Designing an antibody against a WGR domain-containing protein

How does an antibody grip a surface where oily and aromatic side chains lie among charged ones? This site on a Micromonosporaceae WGR domain-containing protein poses that problem: covering nonpolar surface generally pays, but burying an unpartnered charge is costly.

Target: MGRVEHWFNRSYRAGRRDVYLLRTPTGWQVVGREGGSGGREVTYYFDDEAEARRMVQAMKDAVPAHLGNWALMPQPPGR

Starting antibody Fv: VH: EVQLVESGGGLVQPGGSLRLSCAASGFTLSDYTMSWVRQAPGKGLEWVSLILEGGSRTYYADSVKGRFTISRDNSKNTLYLQMNSLRAEDTAVYYCARNELLFLGYLLDVWGQGTLVTVSS VL: DIQMTQSPSSLSASVGDRVTITCQASQDLGYYLNWYQQKPGKAPKLLIYDADTLETGVPSRFSGSGSGTDFTFTISSLQPEDIATYYCQQDNNGIMTFGQGTKVEIK

The two are predicted to dock like this:
């Protein structure tokens, strides 16, 4: 399972939102997380990259406007 | 106007099969995650299945897994629920519903009127 | 899967009364808890999402609160048209669950 993208909304603590796009052996995975490390997180799976990328955008669009200052994060080493 | 209209309900014997249809209008069905929810007579709501937008992945309640199949036909803007190996406890009104994404999870913002399925010997 | 328990299962109240319904989840939901109204013979209708946010067109006498595992739905002044069964709902990784419902009647 390899991380392809990581979006961070540049907010901290309870306002922090992260969206991850991952390639898996059987397709694609999108993870939303709220509140940073240890926060609540949900995962959805897709066969198709385009479907997964639409979910990434939908999650980014689902936050209130003041929390929607998204940045694409650099990939971590080894991924 | 956004609408969902279910059809295909009826009387069927245990062990039988039935296919429900849900016709969507006012929106493109394949752009949304869609759910089936059922309600046994006099009972509460029970989520049955969903199909994620794009349609490549499906999820099922344990009570129907292996017996029911959710699918869609984009050319007809129609959602389906194929129900096999029906049991008396599957007797319910079946609703289709459109999902709207919250950041973490879904809500059901548009519902059809329901179609009754009765499984009886 | 996450279990949802509503209380009470049913209630009767007079027009103008304050009505309170609770929903308890078996796991922490944050604020991702929704409320639906189902009038007799009708499909359910979304009233409140994200624990406390009213859907467009929903009268202000309806409100919600809570986070984590304990949530409350309130009708500040019960009206005759509020006769319905009310359900809480959550979604966890594509698996949804509803509370068992609370039937509200006029006394």
């Amino acid at each position: 399972m390899g991380r392809v993208e990581h979006w961070f909304n540049r907010s901290y603590r309870a306002g922090r939102r992260d969206v991850y796009l991952l390639r898996t052996p059987t397709g694609w995975q999108v993870v939303g997380r709220e509140g940073g490390s240890g926060g609540r997180e949900v995962t959805y799976y897709f066969d198709d990259e385009a479907e997964a990328r639409r979910m990434v955008q939908a999650m980014k669009d689902a936050v209130p406007a003041h929390l929607g200052n998204w940045a694409l994060m650099p990939q971590p080493p080894g991924r | 106007e956004v609408q969902l209209v279910e059809s295909g309900g009826g009387l069927v014997q245990p062990g039988g099969s039935l296919r429900l249809s849900c016709a969507a209008s006012g929106f493109t069905l394949s752009d949304y995650t869609m759910s089936w929810v059922r309600q046994a007579p006099g009972k509460g709501l029970e989520w049955v299945s969903l199909i994620l937008e794009g349609g490549s992945r499906t999820y099922y309640a344990d009570s129907v897994k292996g017996r029911f199949t959710i699918s869609r036909d984009n050319s007809k803007n129609t959602l389906y629920l194929q129900m096999n190996s029906l049991r008396a406890e599957d007797t319910a009104v079946y609703y289709c519903a459109r999902n709207e994404l919250l950041f973490l999870g879904y809500l059901l913002d548009v519902w059809g009127q329901g179609t009754l399925v009765t499984v009886s010997s | 899967d996450i279990q949802m328990t509503q209380s009470p299962s049913s209630l009767s109240a007079s027009v103008g009364d304050r009505v309170t319904i609770t929903c308890q989840a078996s796991q922490d939901l944050g604020y991702y808890l929704n409320w639906y109204q189902q009038k007799p013979g009708k499909a359910p209708k979304l009233l409140i999402y994200d624990a406390d946010t009213l859907e467009t067109g929903v009268p202000s006498r309806f409100s919600g609160s809570g986070s984590g595992t304990d949530f409350t739905f309130t009708i500040s002044s019960l009206q005759p048209e509020d006769i319905a069964t009310y359900y809480c709902q959550q979604d966890n990784n594509g698996i949804m669950t509803f509370g068992q419902g609370t039937k509200v009647e006029i006394k």

All structures and binding effects here are predicted by computation, not measured in a laboratory. Antibody residues are marked VH or VL, unmarked residues are the target's, and numbering runs sequentially along each chain. Each mutant is made from, and compared with, the current lead, initially the starting design.

1. Would tryptophan in place of VH Leu104, asparagine in place of VH Gly105 and leucine in place of VL Gly94 disrupt binding? Prediction: Yes, severely. VH Leu104 rests against target Gly32, Arg40 and Val42, and both glycines graze Tyr44. Added bulk may crowd these strands, but no reliable complex emerges.

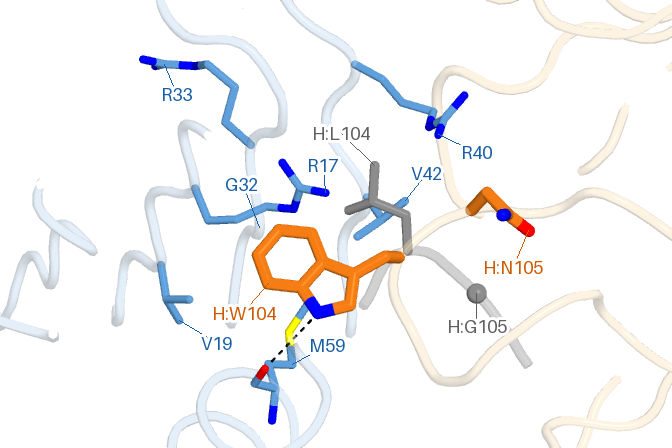
Tryptophan and asparagine (orange) replace VH Leu104 and Gly105 (gray) near target Gly32, Arg40 and Val42 (blue). The close-ups each come from a single predicted structure, whose polar contacts are dashed; some don't hold up in repeat predictions, and the text doesn't count them.

2. What is the effect of asparagine in place of VH Arg57 and phenylalanine in place of VH Leu104? Prediction: Unfavourable; binding suffers greatly. The arginine's salt bridge to Asp47 is forfeited, and a rigid ring may fit the leucine's space poorly. The mutant's placement is uncertain.

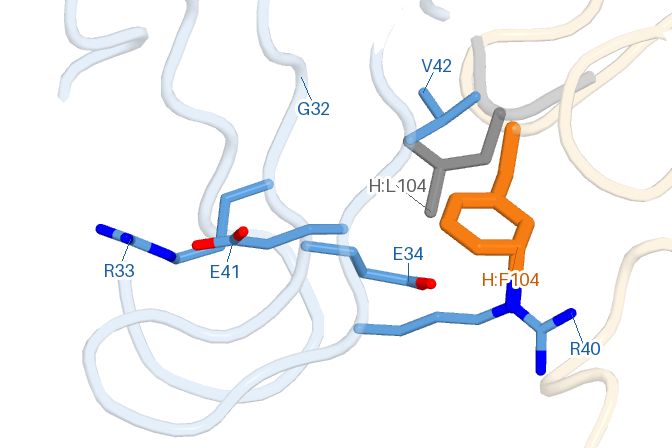
Phenylalanine replaces VH Leu104 near target Gly32, Arg40 and Val42.

3. Stronger, weaker or unchanged: where do isoleucine in place of VH Gly54, valine in place of VH Ser56 and histidine in place of VH Leu101 leave binding? Prediction: Far weaker. Valine cannot reproduce the serine's hydrogen bonds to Glu51 and the Asp47 backbone, and histidine may suit Ala58 and Met59 less than leucine does. No dependable structure settles the cause.

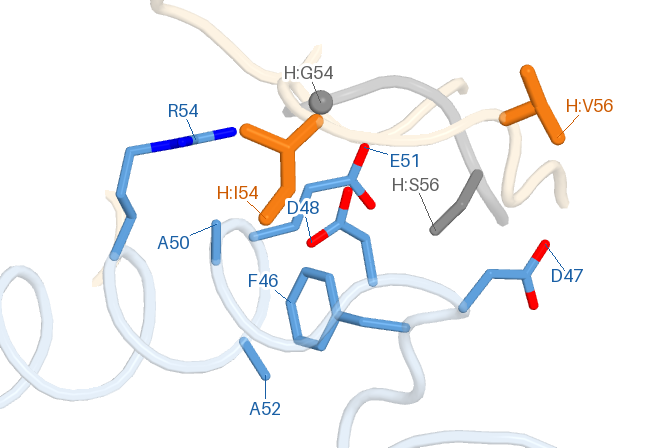
Isoleucine and valine replace VH Gly54 and Ser56, overlaid on the earlier pose near target Asp47 and Glu51.

4. Do arginine in place of VH Leu104 and tryptophan in place of VL Asn92 help or hurt? Prediction: They hurt badly. Both original residues lie by Arg40 and Val42, so charge repulsion or crowding is plausible, though the new contacts are unresolved.

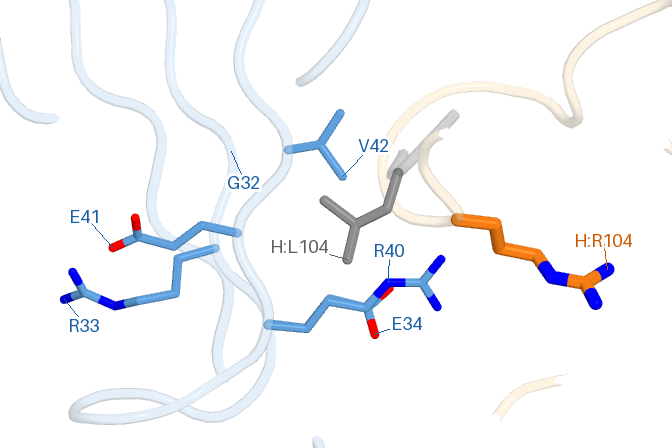
Arginine replaces VH Leu104 near target Arg40 and Val42.

5. Do histidine in place of VH Ser56 and valine in place of VH Tyr106 enhance affinity? Prediction: No, it is greatly diminished. The mutant, which cannot be placed reliably, gives up a serine bonded to Asp47 and Glu51 and a ring against Tyr44. Either could matter.

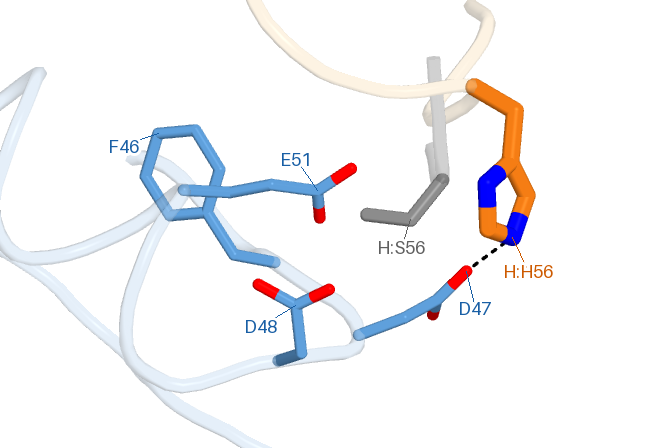
Histidine replaces VH Ser56 near target Asp47 and Glu51.

6. Could you say whether tyrosines in place of VH Gly55, VL Asp28 and VL Asn92 are likely to hurt the interaction? Prediction: Yes, considerably. The originals only brush Glu51, Arg40 or Val42. Large rings may not fit these margins, but there is no trustworthy complex to inspect.

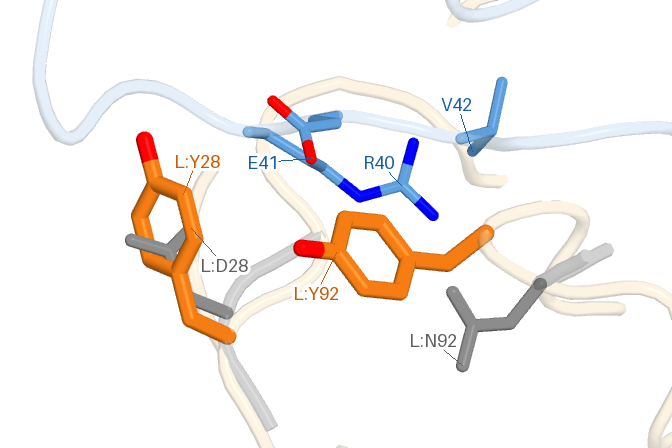
Tyrosines replace VL Asn92 and Asp28, overlaid on the earlier pose near target Arg40 and Val42.

7. Would methionine in place of VH Glu53 and phenylalanine in place of VH Tyr106 disrupt binding? Prediction: No, they enhance it. The glutamate hardly engages the target, whereas methionine settles against Met55 and Ala58, probably a better match for this nonpolar helix face. Phenylalanine keeps the Tyr44 contact without a hydroxyl. Both substitutions enter the current lead.

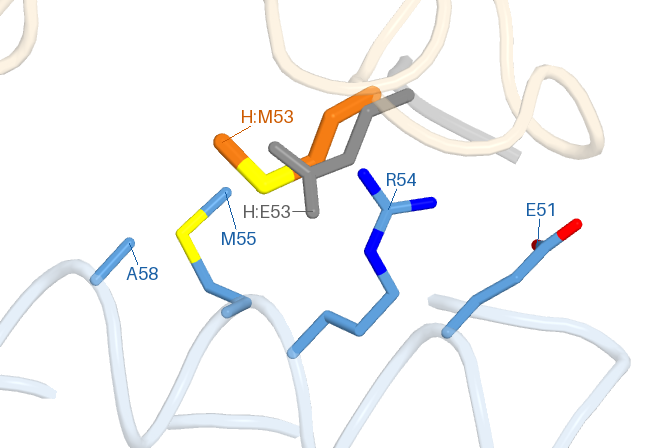
Methionine replaces VH Glu53 near target Met55 and Ala58.

8. How do isoleucine in place of VH Leu102, valine in place of VH Phe103 and isoleucine in place of VL Asn93 affect binding? Prediction: Very unfavourably. The phenylalanine occupies a pocket including Val19, Met59, Val63 and Trp70, which valine probably underfills. The asparagine's hydrogen bond to the Thr43 backbone is also sacrificed. The new arrangement is uncertain.

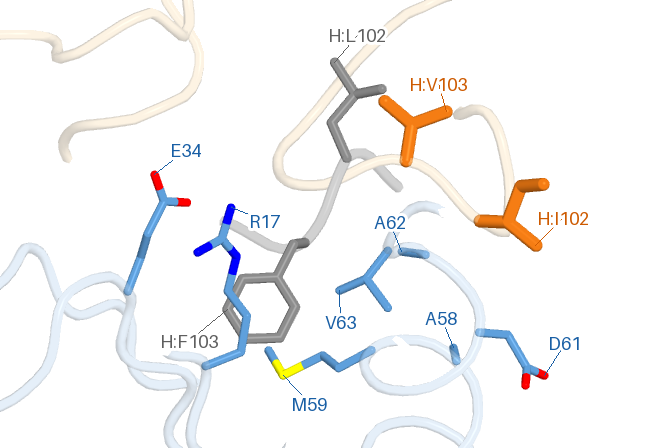
Valine and isoleucine replace VH Phe103 and Leu102, overlaid on the earlier pose near target Met59, Ala62 and Val63.

9. Do tyrosines in place of VH Phe103 and VL Asn93 make a stronger binder, a weaker one or no change? Prediction: A much weaker binder. No convincing complex forms. Burying a hydroxyl in the largely nonpolar pocket could be responsible, as could losing the asparagine's bond to Thr43.

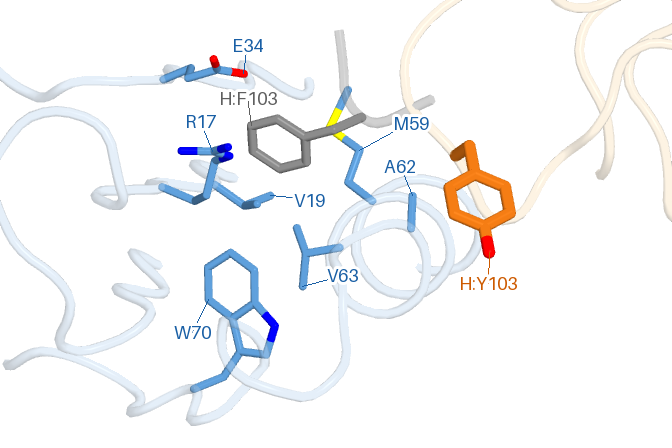
Tyrosine replaces VH Phe103, overlaid on the earlier pose near target Val19, Met59 and Trp70.

10. Do methionine in place of VH Leu101 and aspartate in place of VH Phe103 help or hurt? Prediction: They hurt. Methionine stays on the helix, trading Ala58 for Met55. Aspartate gains a salt bridge to Arg17 and a backbone hydrogen bond to Ala62, but approaches negatively charged Glu34 and abandons the ring's packing, which probably outweighs those gains.

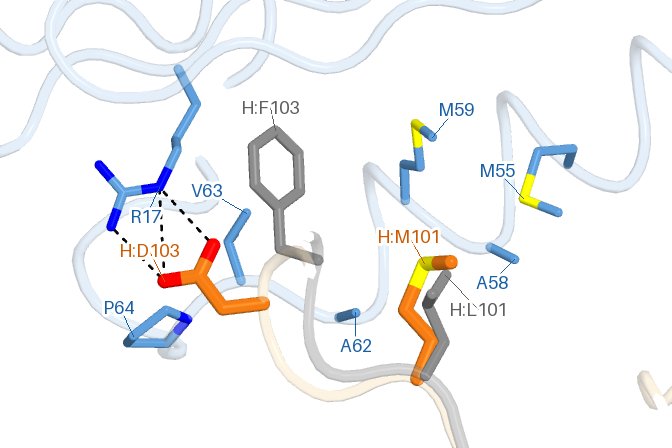
Aspartate and methionine replace VH Phe103 and Leu101 near target Arg17, Met55 and Ala62.

11. Do lysine in place of VH Ser56 and proline in place of VH Leu101 enhance affinity? Prediction: No, it is comparable. Lysine loses the serine's bond to Glu51, and proline keeps Ala58 but releases Met59 and Ala62. A new contact between VH Phe106 and target Met55 may compensate. Neither substitution is kept.

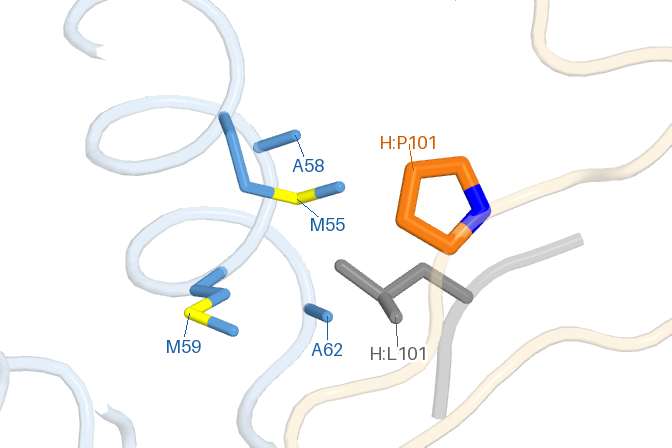
Proline replaces VH Leu101 near target Ala58, Met59 and Ala62.

12. Could you tell me whether alanine in place of VH Tyr59 and arginine in place of VL Tyr31 are likely to hurt? Prediction: No, the interaction probably stays the same. Neither newcomer holds the target, and the VL tyrosine's hydrogen bonds to Arg17 and Glu34 disappear. New contacts from VL Asp28 and VL Tyr32 to target Arg40 may offset this. The current lead stands.

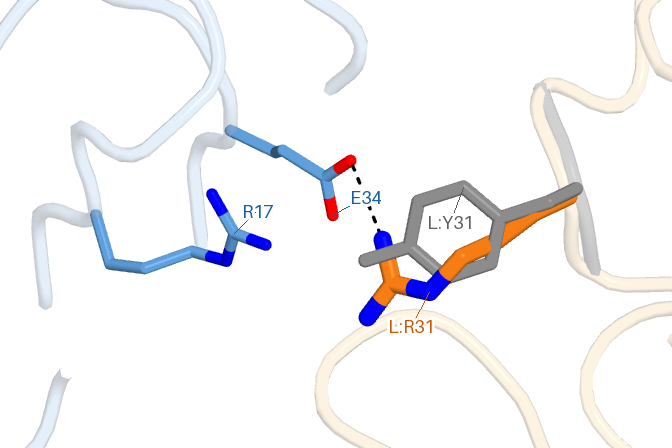
Arginine replaces VL Tyr31 near target Arg17 and Glu34.

13. Would leucine in place of VH Phe103, valine in place of VH Leu104 and glycine in place of VL Asp91 disrupt binding? Prediction: Yes, drastically. Smaller side chains may leave gaps in the pocket and beside Val42, and glycine cannot supply the aspartate's hydrogen bond to Tyr44. How this mutant would sit is unclear.

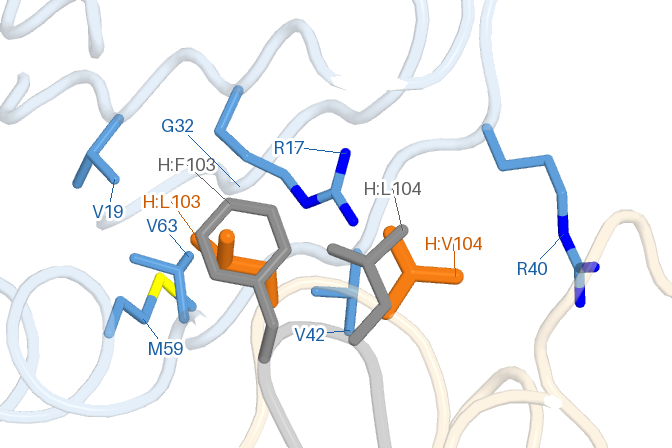
Leucine and valine replace VH Phe103 and Leu104 near target Val19, Val42 and Met59.

14. What is the effect of arginine in place of VH Ser30 and tryptophan in place of VH Tyr59? Prediction: Unfavourable; binding suffers. Arginine, like serine, only skims Arg54, and tryptophan makes no lasting contact. The cost may be indirect, since hydrogen bonds to Arg40 and Tyr44 and a Val42 contact vanish elsewhere.

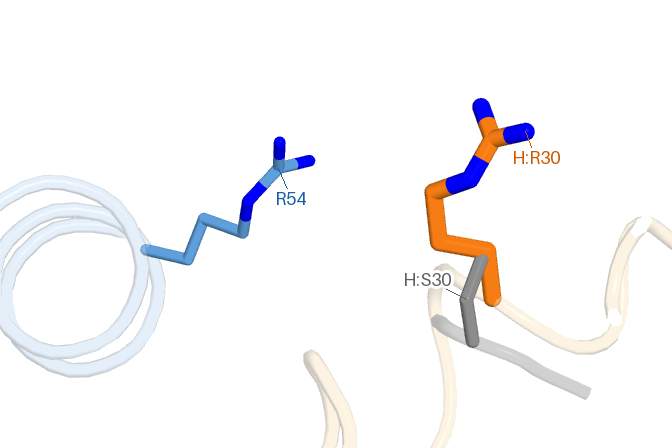
Arginine replaces VH Ser30 near target Arg54.

15. Stronger, weaker or unchanged: where do phenylalanine in place of VH Leu52 and serine in place of VH Arg57 leave binding? Prediction: Stronger. Phenylalanine retains the leucine's contacts with Tyr44 and Phe46. Serine exchanges the Asp47 salt bridge for hydrogen bonds to the Tyr45 and Asp47 backbones. The backbone of VH residues 54 to 56 now bonds to target Glu51, suggesting a better seated loop. Both substitutions join the current lead.

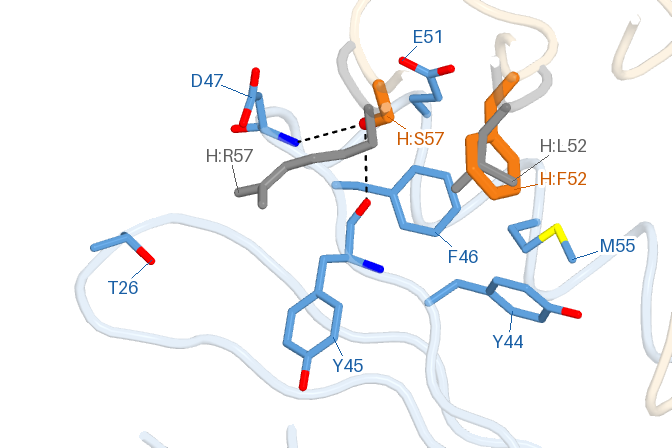
Serine and phenylalanine replace VH Arg57 and Leu52 near target Tyr44, Phe46, Asp47 and Glu51.

16. Do isoleucine in place of VL Leu29, leucine in place of VL Tyr32 and asparagine in place of VL Thr53 help or hurt? Prediction: They help. The new leucine drops the tyrosine's Glu34 contacts but stays against Arg40, while the other two positions have little or no contact. VL Asp28 trades a backbone hydrogen bond to target Arg40 for a salt bridge, possibly explaining the gain. All three are carried forward.

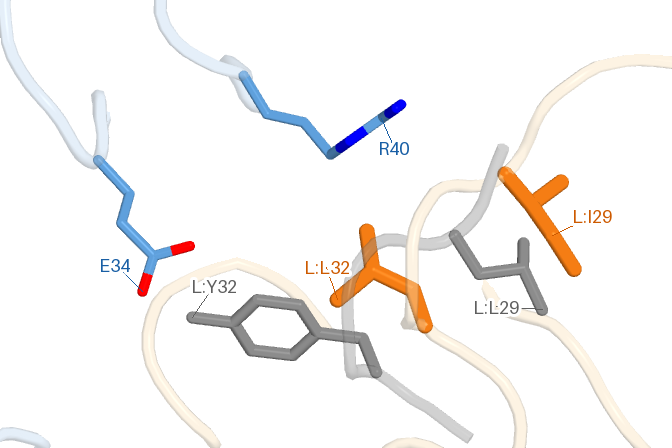
Leucine and isoleucine replace VL Tyr32 and Leu29 near target Glu34 and Arg40.

17. Do serine in place of VH Asp31 and leucine in place of VH Asn99 enhance affinity? Prediction: No, it is sharply diminished. Neither position steadily touches the target before or after. Elsewhere, a hydrogen bond to Arg54 goes and another to Tyr44 appears, so the contacts do not explain the drop.

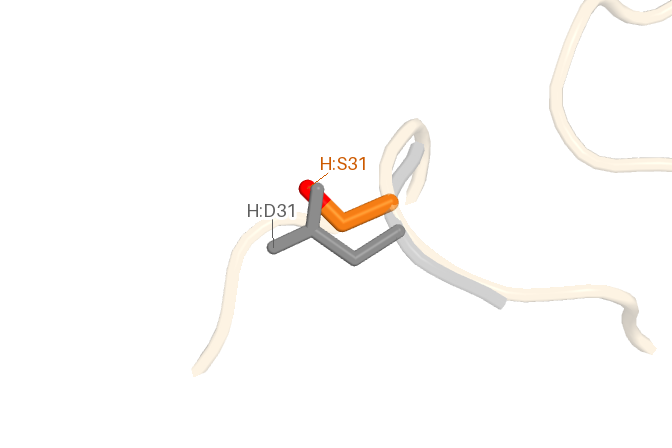
Serine replaces VH Asp31, with no target residue close enough to draw.

18. Could you say whether serine in place of VH Asp31 and lysine in place of VL Tyr31 are likely to hurt? Prediction: Yes, they likely do. The tyrosine leans on Glu34 and hydrogen-bonds to it, whereas neither replacement engages the target. That loss may contribute, but mutant 12 tolerates losing this tyrosine, so the VH substitution could also be responsible.

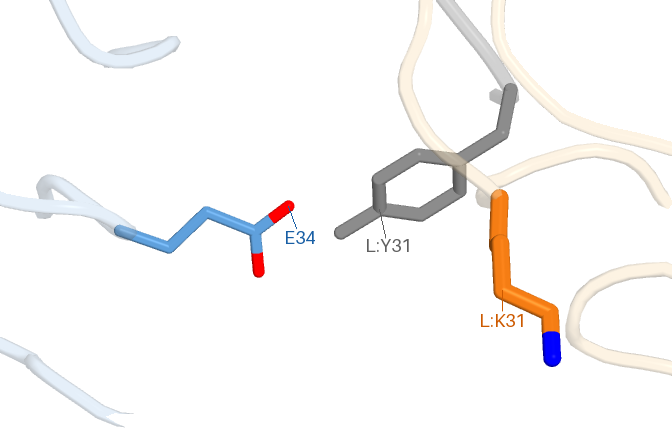
Lysine replaces VL Tyr31 near target Glu34.

The best design overall is mutant 16, which includes the substitutions of mutants 7 and 15. It is predicted to bind far better than the starting design, with a confidently modelled interface.

Final antibody Fv: VH: EVQLVESGGGLVQPGGSLRLSCAASGFTLSDYTMSWVRQAPGKGLEWVSLIFMGGSSTYYADSVKGRFTISRDNSKNTLYLQMNSLRAEDTAVYYCARNELLFLGFLLDVWGQGTLVTVSS VL: DIQMTQSPSSLSASVGDRVTITCQASQDIGYLLNWYQQKPGKAPKLLIYDADNLETGVPSRFSGSGSGTDFTFTISSLQPEDIATYYCQQDNNGIMTFGQGTKVEIK

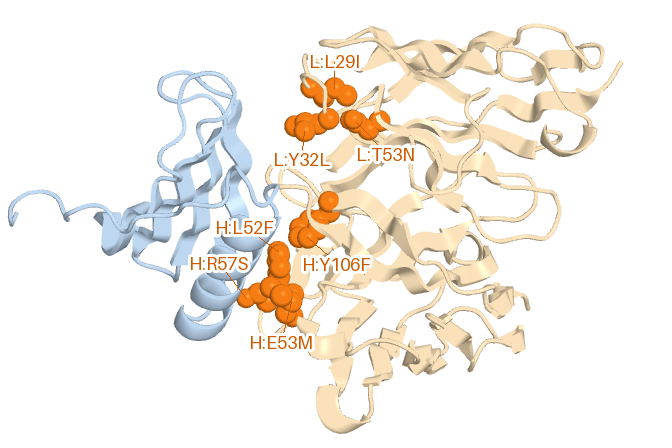
The final complex shows the target in pale blue, the antibody in pale orange and the changed side chains as orange spheres.

What does this target want from a binder? The predictions favour a nonpolar CDR-H3: VH Phe103 in the pocket around target Val19, Met59 and Trp70, VH Leu104 against target Val42, VH Leu101 on the helix and VH Phe106 against target Tyr44. In CDR-H2, they favour hydrophobic VH Phe52 and VH Met53 around target Met55, followed by small residues whose backbone hydrogen-bonds to Glu51, including VH Ser57, which also bonds to the target's Asp47 backbone. At the charged edge, VL Asp28 and VL Leu32 meet target Arg40, while VL Tyr31 bonds to target Glu34 and VL Asn93 to the target's Thr43 backbone.

The predictions disfavour smaller or more polar residues at VH 103, replacing VH Leu104, and adding bulk at the interface glycines or VL Asn92. Even positions without target contacts call for care. Because every mutant combines substitutions, these preferences remain inferences about the individual positions.